# Designing a nanobody against a DUF2299 family protein

Target, a DUF2299 family protein from Candidatus Helarchaeota archaeon (possibly one domain of it): MDRKQVEKKIKDWCMDEGIFKIKRPSDPKTDFIIDLTYPFNHPRPMSFVVLVPKERDLLKIICGTKISPPHLQCLKKPEIRQRFLQTFTKNMLFIQVIHSIKHEKNVPVFWELSDQIYFDGLNKNEFFKAIRKVYFAAISAILLLNELCTPGEIAKTTPEMDHIPFYG

Starting nanobody: QVQLQESGGGLVQPGGSLRLSCTASESISNFFNMGWYRQISGKERELVARIYILFNETDYSDSVKGRFTITRDNTKNTVYLQMNSLKRGDTAVYYCNAERMFFGRSENIWGQGTQVTVSS

Predicted complex (target, then binder):
Amino acid sequence: MDRKQVEKKIKDWCMDEGIFKIKRPSDPKTDFIIDLTYPFNHPRPMSFVVLVPKERDLLKIICGTKISPPHLQCLKKPEIRQRFLQTFTKNMLFIQVIHSIKHEKNVPVFWELSDQIYFDGLNKNEFFKAIRKVYFAAISAILLLNELCTPGEIAKTTPEMDHIPFYG
Amino acid sequence: QVQLQESGGGLVQPGGSLRLSCTASESISNFFNMGWYRQISGKERELVARIYILFNETDYSDSVKGRFTITRDNTKNTVYLQMNSLKRGDTAVYYCNAERMFFGRSENIWGQGTQVTVSS
């Protein structure tokens, strides 16, 4: 499957599912870049970028997340920060997503989660499985922050969605 | 493409003041930090002042502390450098910089620079 065929398929699948946002202008290191919002018509949608690097026969699916101000204040505490980073890293290895963390002033401020699909394994099913996997990994990271950053009363059985800060 | 446009440079006497502006082509909330660097003739580019967008905190080089102030106006996508008590040693080309994450790598975006000359 060539690069033009891959771009057309990705655009068509994203449009058919209602998650297509925009195709970005290309840059020197990529053949194409598409922005999407997943899931469609959902209370917790997230922004994704899908791209093909030049000279590589693979598709990258990327979800970047800025850490919210309340969680940033929480992560200034060294004990909480250390527990977050250890558990986050372990969870991403277990889920099998690629991750990177941007630090400022020794505090995590942003993470990027990604997966990739080689062209010979690319179809609609595998594309949406990868998106869903990265999405659930992002949700798991947000839930971990909420658990670690809730003051003092963590062991309560509360409705999980009512007190989670919105991430988008 | 993200672009940064500087303005406000010029000629000023020692002890005087100038205000530099840097306007981004997109929302500055999309950046991790923005700041000002300067290049004094014959020297390497050095940090002057930086604002960490997510923390809303500032950082200054020792040589400008107490004299320079970095501020922002999100509604105008603009960062300002107020330079007071200017000295001849502040003469330099001043560059605006913004940092963002670009698909797994840090990307620094630079303005074209604006000349500041402190001379009597």

The site consists mainly of target strands, with neighbouring loops and a helix. The binder's CDR1 meets target Lys102, Val109 and Phe110, while CDR2 lies against target Lys76, Glu104, Lys105, Val107 and Val109. CDR3 reaches a largely hydrophobic patch formed by target Arg24, Ile33, Val49, Leu51 and Ile62.

All structures and binding effects here are computed, not measured. Numbering is sequential along each chain, without an antibody scheme. Mutations are always in the binder, and each variant is built on and compared with the running best.

## 1. What does N30E/N33R/E99D do in CDR1 and CDR3?

Result: Predicted binding is greatly reduced, and no reliable pose emerges. In the starting design, Asn30 grazes target Lys66, Asn33 hydrogen-bonds to target Glu104, and Glu99 forms a salt bridge with target Lys102. Bulky arginine or shorter aspartate may disturb this polar network, but their effects cannot be separated.

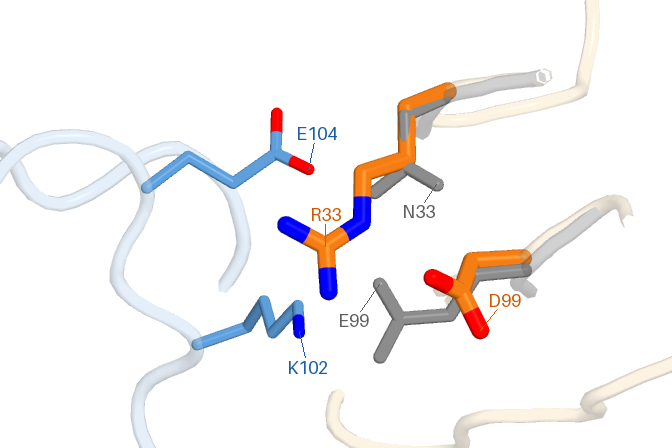
E99D and N33R on the earlier pose near target Lys102 and Glu104, with old side chains gray, new ones orange and target residues blue. In every panel, a dashed line is a polar contact in that particular model; the discussion ignores those that don't recur across predictions.

## 2. How does L54F/F103L, in CDR2 and CDR3, fare?

Result: Predicted binding is improved, making this the running best. Phe54 keeps leucine's contact with target Val109 and adds target Lys66 and Phe166, plausibly through its broader ring. Phe103 covered the hydrophobic patch; Leu103 retains only target Leu51 but gains a backbone hydrogen bond to target Tyr167. Binder Ser29 loses its backbone bond to target Lys66. Neither mutation can be credited alone.

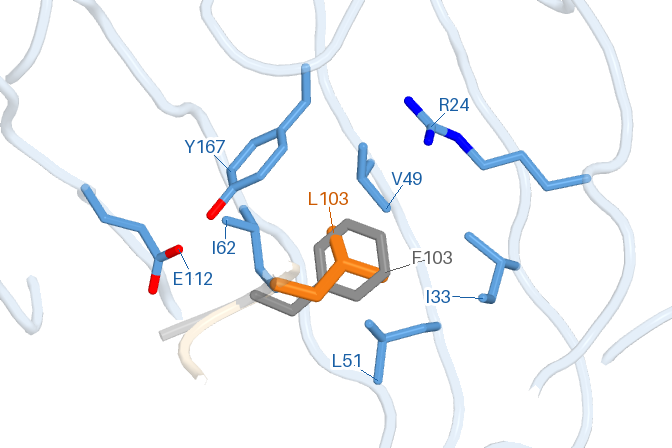
F103L with target Arg24, Ile33, Val49, Leu51, Ile62 and Tyr167.

## 3. What follows from S29Y/Y52I/L103R, spanning all three CDRs?

Result: The predicted effect is strongly negative, with no dependable pose. Ser29 only brushes target Lys66, but Tyr52 rests against target Glu104 and Lys105, and Leu103 against target Leu51. Removing the ring or placing a charge beside the hydrophobic patch could each be costly.

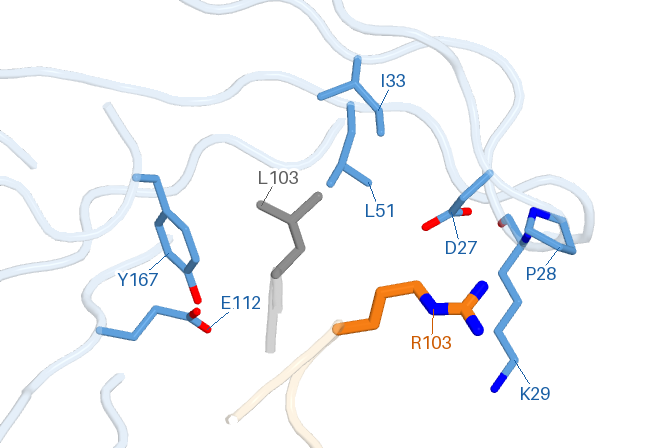
L103R on the earlier pose near target Asp27, Ile33, Leu51 and Tyr167.

## 4. What happens with L103V/R105H in CDR3?

Result: The pair is predicted to impair binding severely, and its placement is uncertain. Arg105 has no stable contact to lose at this stage. Valine may be too short to reach target Leu51 as leucine does, though histidine's part is unknown.

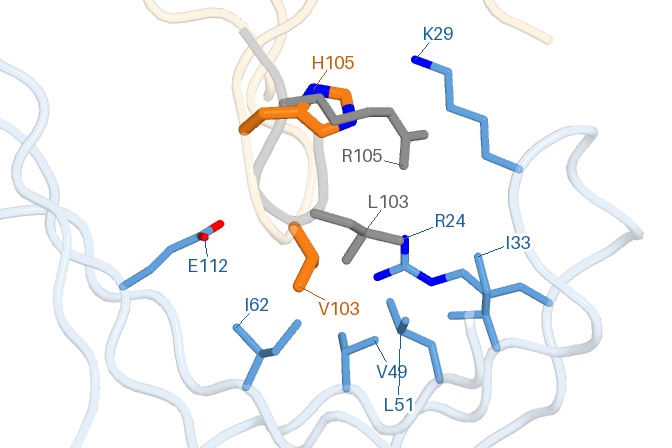
L103V and R105H near target Arg24, Ile33, Val49, Leu51 and Ile62.

## 5. How does F32Y in CDR1 affect binding?

Result: Predicted binding is sharply reduced, leaving no trustworthy pose. Phe32 nestles among target Lys102, Glu104, Val109, Phe110 and Phe166. Tyrosine adds just a hydroxyl, which suggests that this spot lacks room or a hydrogen-bond partner for it.

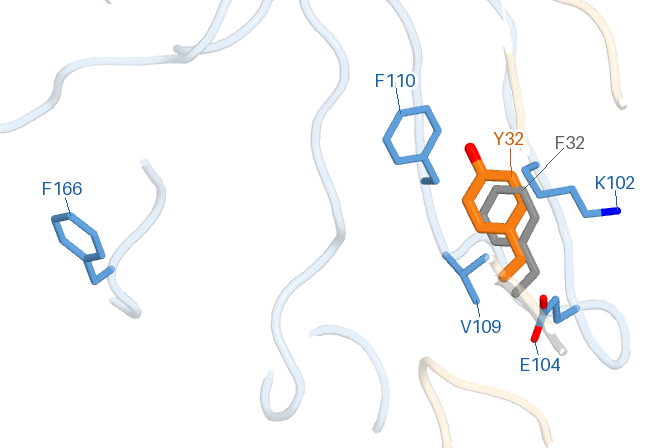
F32Y among target Lys102, Glu104, Val109, Phe110 and Phe166.

## 6. What does S29A/N30W/Y52F do in CDR1 and CDR2?

Result: The predicted effect is strongly negative, and the pose is unresolved. Ser29 and Asn30 touch target Lys66 only lightly, so tryptophan adds bulk at the rim. Phe52 drops the hydroxyl from a ring lying on target Glu104 and Lys105. Any of the three could be responsible.

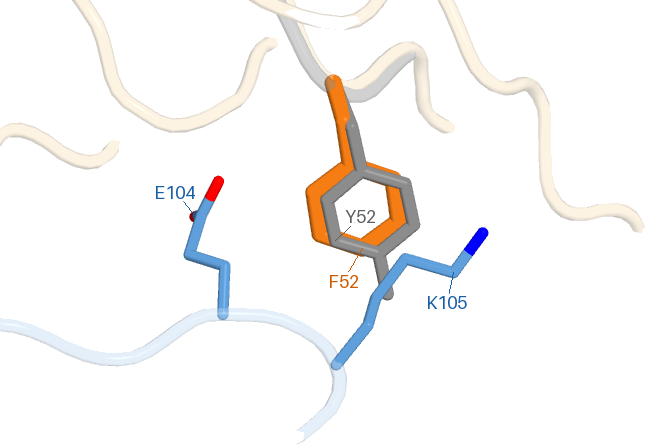
Y52F on the earlier pose beside target Glu104 and Lys105.

## 7. What about S29L alone, in CDR1?

Result: Predicted binding is greatly reduced, with no convincing pose. Serine's faint contact with target Lys66 does not explain so large an effect.

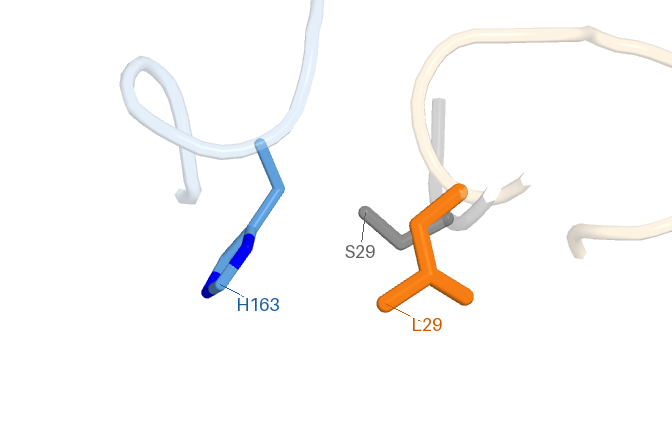
S29L with target His163.

## 8. How does F55L in CDR2 fare?

Result: The mutation is predicted to improve binding and joins the running best. Leu55 keeps the ring's contacts with target Glu104, Lys105, Val107 and Val109, and trades packing on target Lys76 for target Leu72. A smaller, branched side chain may fit better between helix and strand, even though binder Phe32 loses touch with target Val109.

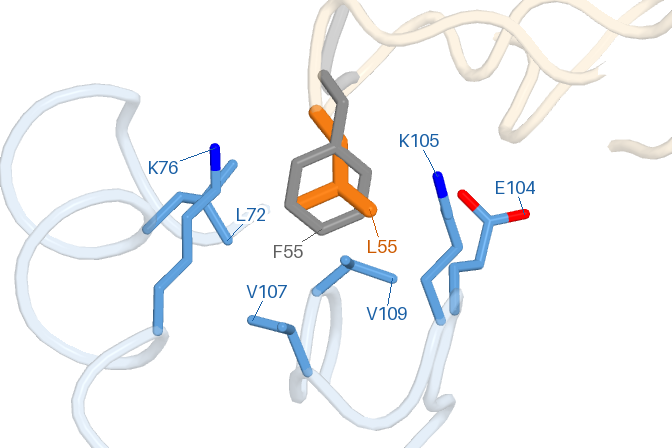
F55L among target Leu72, Lys76, Glu104, Lys105, Val107 and Val109.

## 9. What follows from S29Y/G104W/N108Q in CDR1 and CDR3?

Result: The predicted effect is positive, and all three mutations carry forward. Gly104 merely grazed target Glu112, whereas Trp104 covers target Arg24, Ile33, Val49, Leu51 and Ile62, the patch Phe103 once occupied. Burying this surface is a plausible explanation, though no variant isolates it. Tyr29 only skims target Lys66, giving up a backbone bond that Ser29 had regained, and position 108 still has no steady partner.

The pose also moves. Phe32 recovers target Val109, Met101 reaches target Lys66, and Leu55's backbone bonds to target Lys76. Phe54 leaves target Val109, and Glu57 loses its salt bridge to target Lys105.

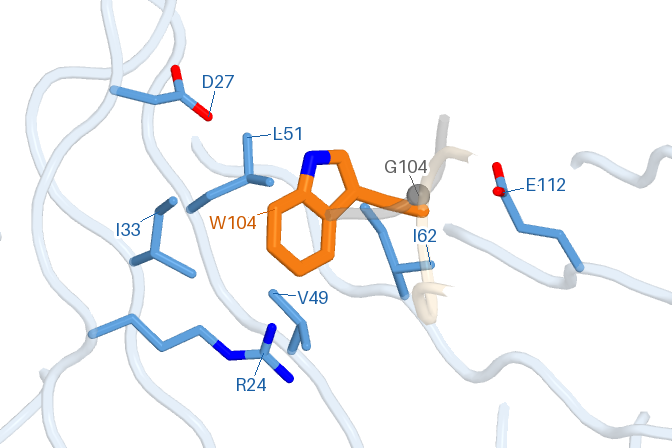
G104W with target Arg24, Ile33, Val49, Leu51, Ile62 and Glu112.

## 10. What does E99D/M101L do in CDR3?

Result: Predicted binding is greatly reduced, and no pose is credible. Glu99 pairs with target Lys102, while Met101 lies against target Lys66 and Phe110. Shortening the acid and branching its flexible neighbour may together strain the fit.

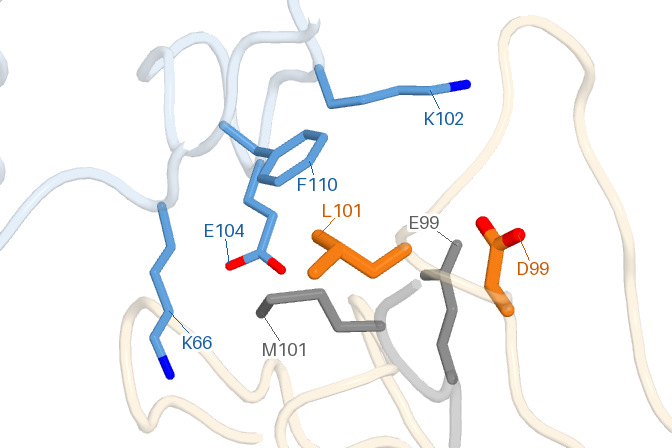
M101L and E99D near target Lys66, Lys102, Glu104 and Phe110.

## 11. What does E99D do by itself?

Result: It is predicted to impair binding, though less than the preceding pair. Asp99 keeps both the salt bridge to target Lys102 and the like-charge proximity to target Glu104, but binder Trp104 loses target Ile33. Perhaps the shorter acid pulls CDR3 out of position.

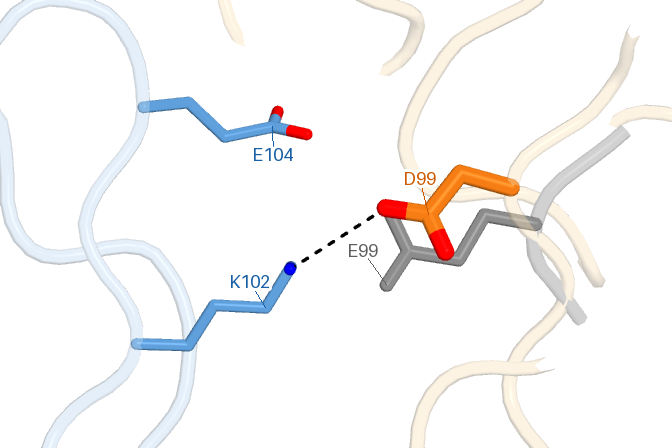
E99D beside target Lys102 and Glu104.

## 12. How does Y52G/L55F/R105G, in CDR2 and CDR3, fare?

Result: The predicted effect is strongly negative. Gly52 gives up tyrosine's packing on target Glu104 and Lys105, and Gly105 loses the salt bridge Arg105 now makes with target Asp27. Phe55 keeps leucine's packing partners and adds target Lys76, while its backbone bond switches from that lysine to target Glu104.

In the shifted pose, Phe32 leaves target Val109, Asn33 loses target Glu104, and Glu57 loses its salt bridge to target Lys76. Stripping two side chains probably contributes, and Phe55 has already fared worse than leucine.

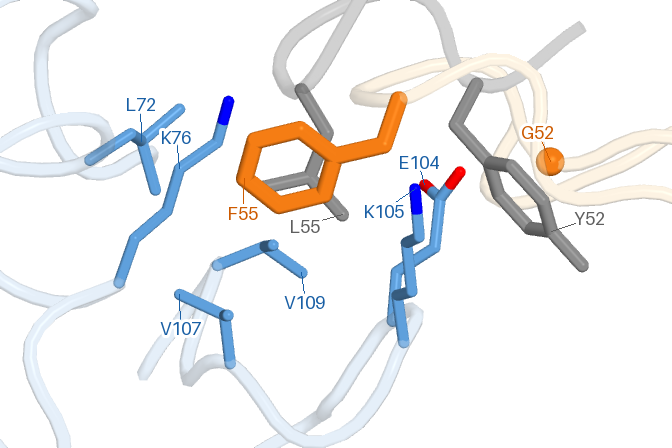
L55F and Y52G near target Leu72, Lys76, Glu104, Lys105, Val107 and Val109.

## 13. What happens with F32S/E99D in CDR1 and CDR3?

Result: Predicted binding is sharply reduced. Ser32 touches target Lys102 and Glu104 but lacks the ring's contacts with target Val109 and Phe110. Asp99 still pairs with target Lys102. As the binder shifts, Asn33 loses target Glu104 and Leu55 loses target Leu72 and Lys76. New contacts, including a salt bridge from Glu57 to target Lys105, apparently cannot compensate.

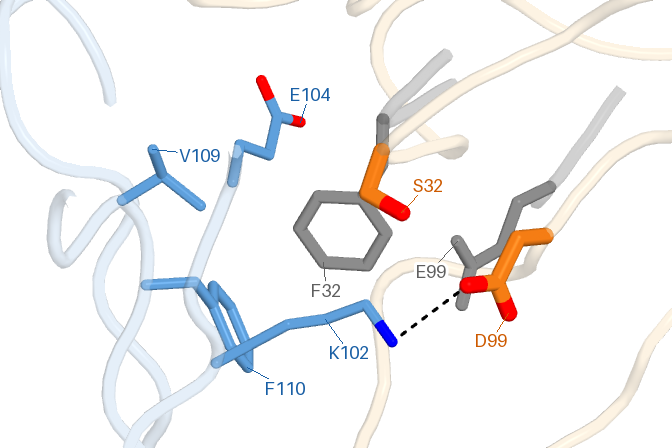
F32S and E99D with target Lys102, Glu104, Val109 and Phe110.

## 14. What does F32S do by itself?

Result: It too is predicted to impair binding severely. Ser32 keeps only target Lys102, the pose moves, and the hydrogen bonds from Asn33 to target Glu104 and Leu55 to target Lys76 disappear. With F32Y, this suggests that the spot needs a nonpolar side chain of about phenylalanine's size.

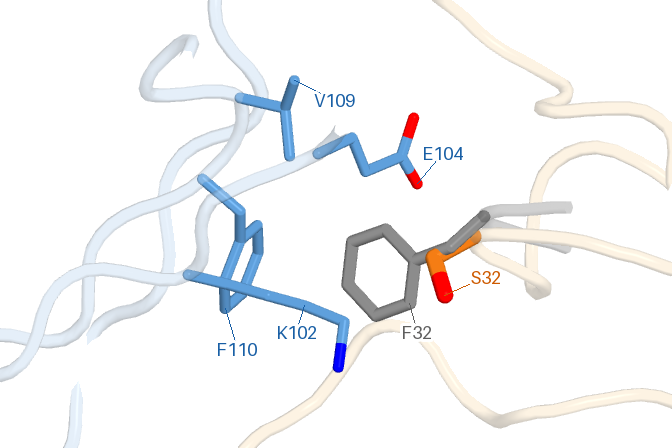
F32S with target Lys102, Glu104, Val109 and Phe110.

## 15. What follows from F32S/M101L in CDR1 and CDR3?

Result: Predicted binding is reduced, but less than with F32S alone. Ser32 again loses target Val109 and Phe110, while Leu101 keeps methionine's partners, target Lys66 and Phe110. In the altered pose, Phe54 reaches target Val109 and the backbones of Phe54 and Leu55 bond to target Glu104, perhaps softening the loss. Leu101 did not help alongside Asp99, so its effect seems to depend on context.

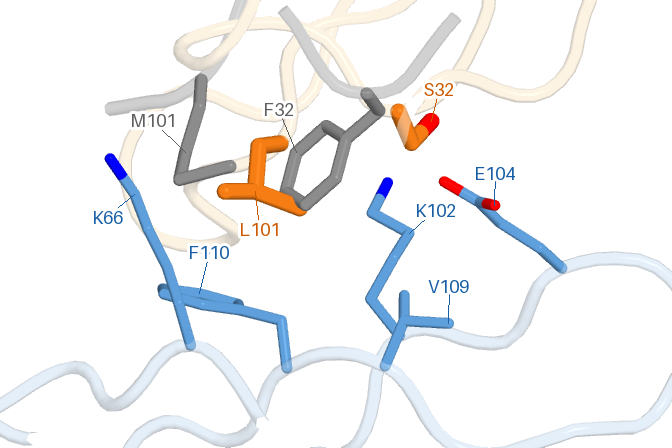
F32S and M101L near target Lys66, Lys102, Val109 and Phe110.

## 16. What does E99D/L103R/W104F do in CDR3?

Result: The predicted effect is strongly negative, and the pose changes. Arg103 replaces leucine's packing on target Val49 and Gly64 with a positive charge near target Arg24. Phe104 retains only target Val49 and Ile62 from tryptophan's patch, while Asp99 keeps its salt bridge. Repulsion and reduced burial probably add to the cost of E99D.

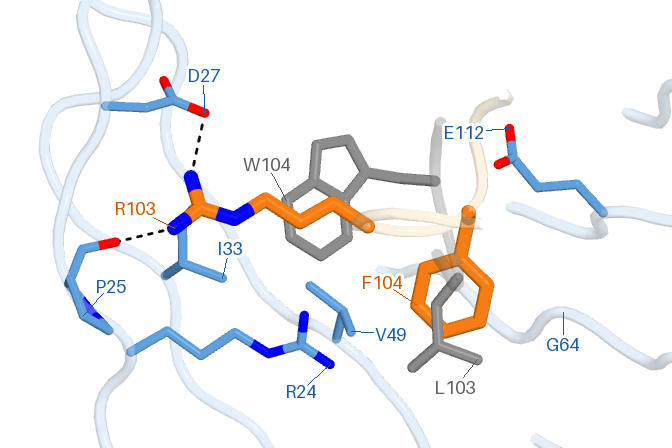
W104F and L103R near target Arg24, Asp27, Ile33, Val49 and Gly64.

## The overall best

Variant 9 is the overall best, carrying S29Y/L54F/F55L/F103L/G104W/N108Q. Its predicted binding is greatly improved over the start, with moderate confidence in the modelled interface.

Final sequence: QVQLQESGGGLVQPGGSLRLSCTASESIYNFFNMGWYRQISGKERELVARIYIFLNETDYSDSVKGRFTITRDNTKNTVYLQMNSLKRGDTAVYYCNAERMFLWRSEQIWGQGTQVTVSS

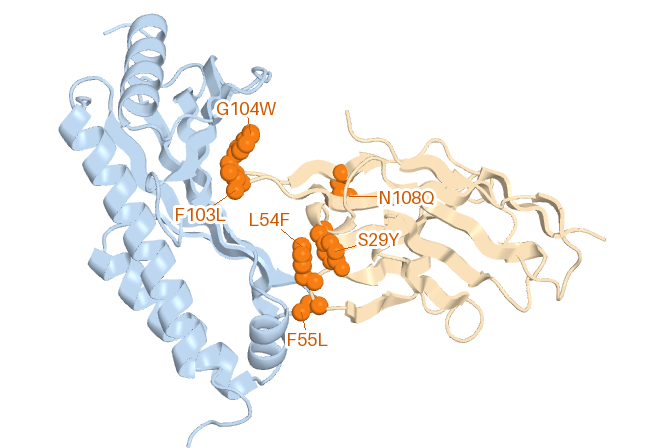
The final complex, with the target pale blue, the binder pale orange and side chains that differ from the start as orange spheres.

## What this target wants from a binder

The predictions favor nonpolar packing in all three CDRs. Single mutations give the clearest support to Phe32, on target Lys102, Val109 and Phe110, and to Leu55, between target Leu72 and Val107. Combined mutations support a large aromatic at 104 over the hydrophobic patch, leucine beside it at 103, and Phe54 against target Lys66. Met101 adds packing on target Phe110.

Among polar positions, they favor glutamate over aspartate at 99, facing target Lys102. The best model also retains Asn33 and Tyr52 at target Glu104, along with salt bridges from Glu57 to target Lys76, Asp59 to target Lys105, and Arg105 to target Asp27, although none is tested alone.

The predictions disfavor serine or tyrosine at 32, a return to phenylalanine at 55, and leucine at 29. Less certainly, since these changes come only in combinations, they argue against arginine at 103, a smaller ring at 104, and replacing Tyr52.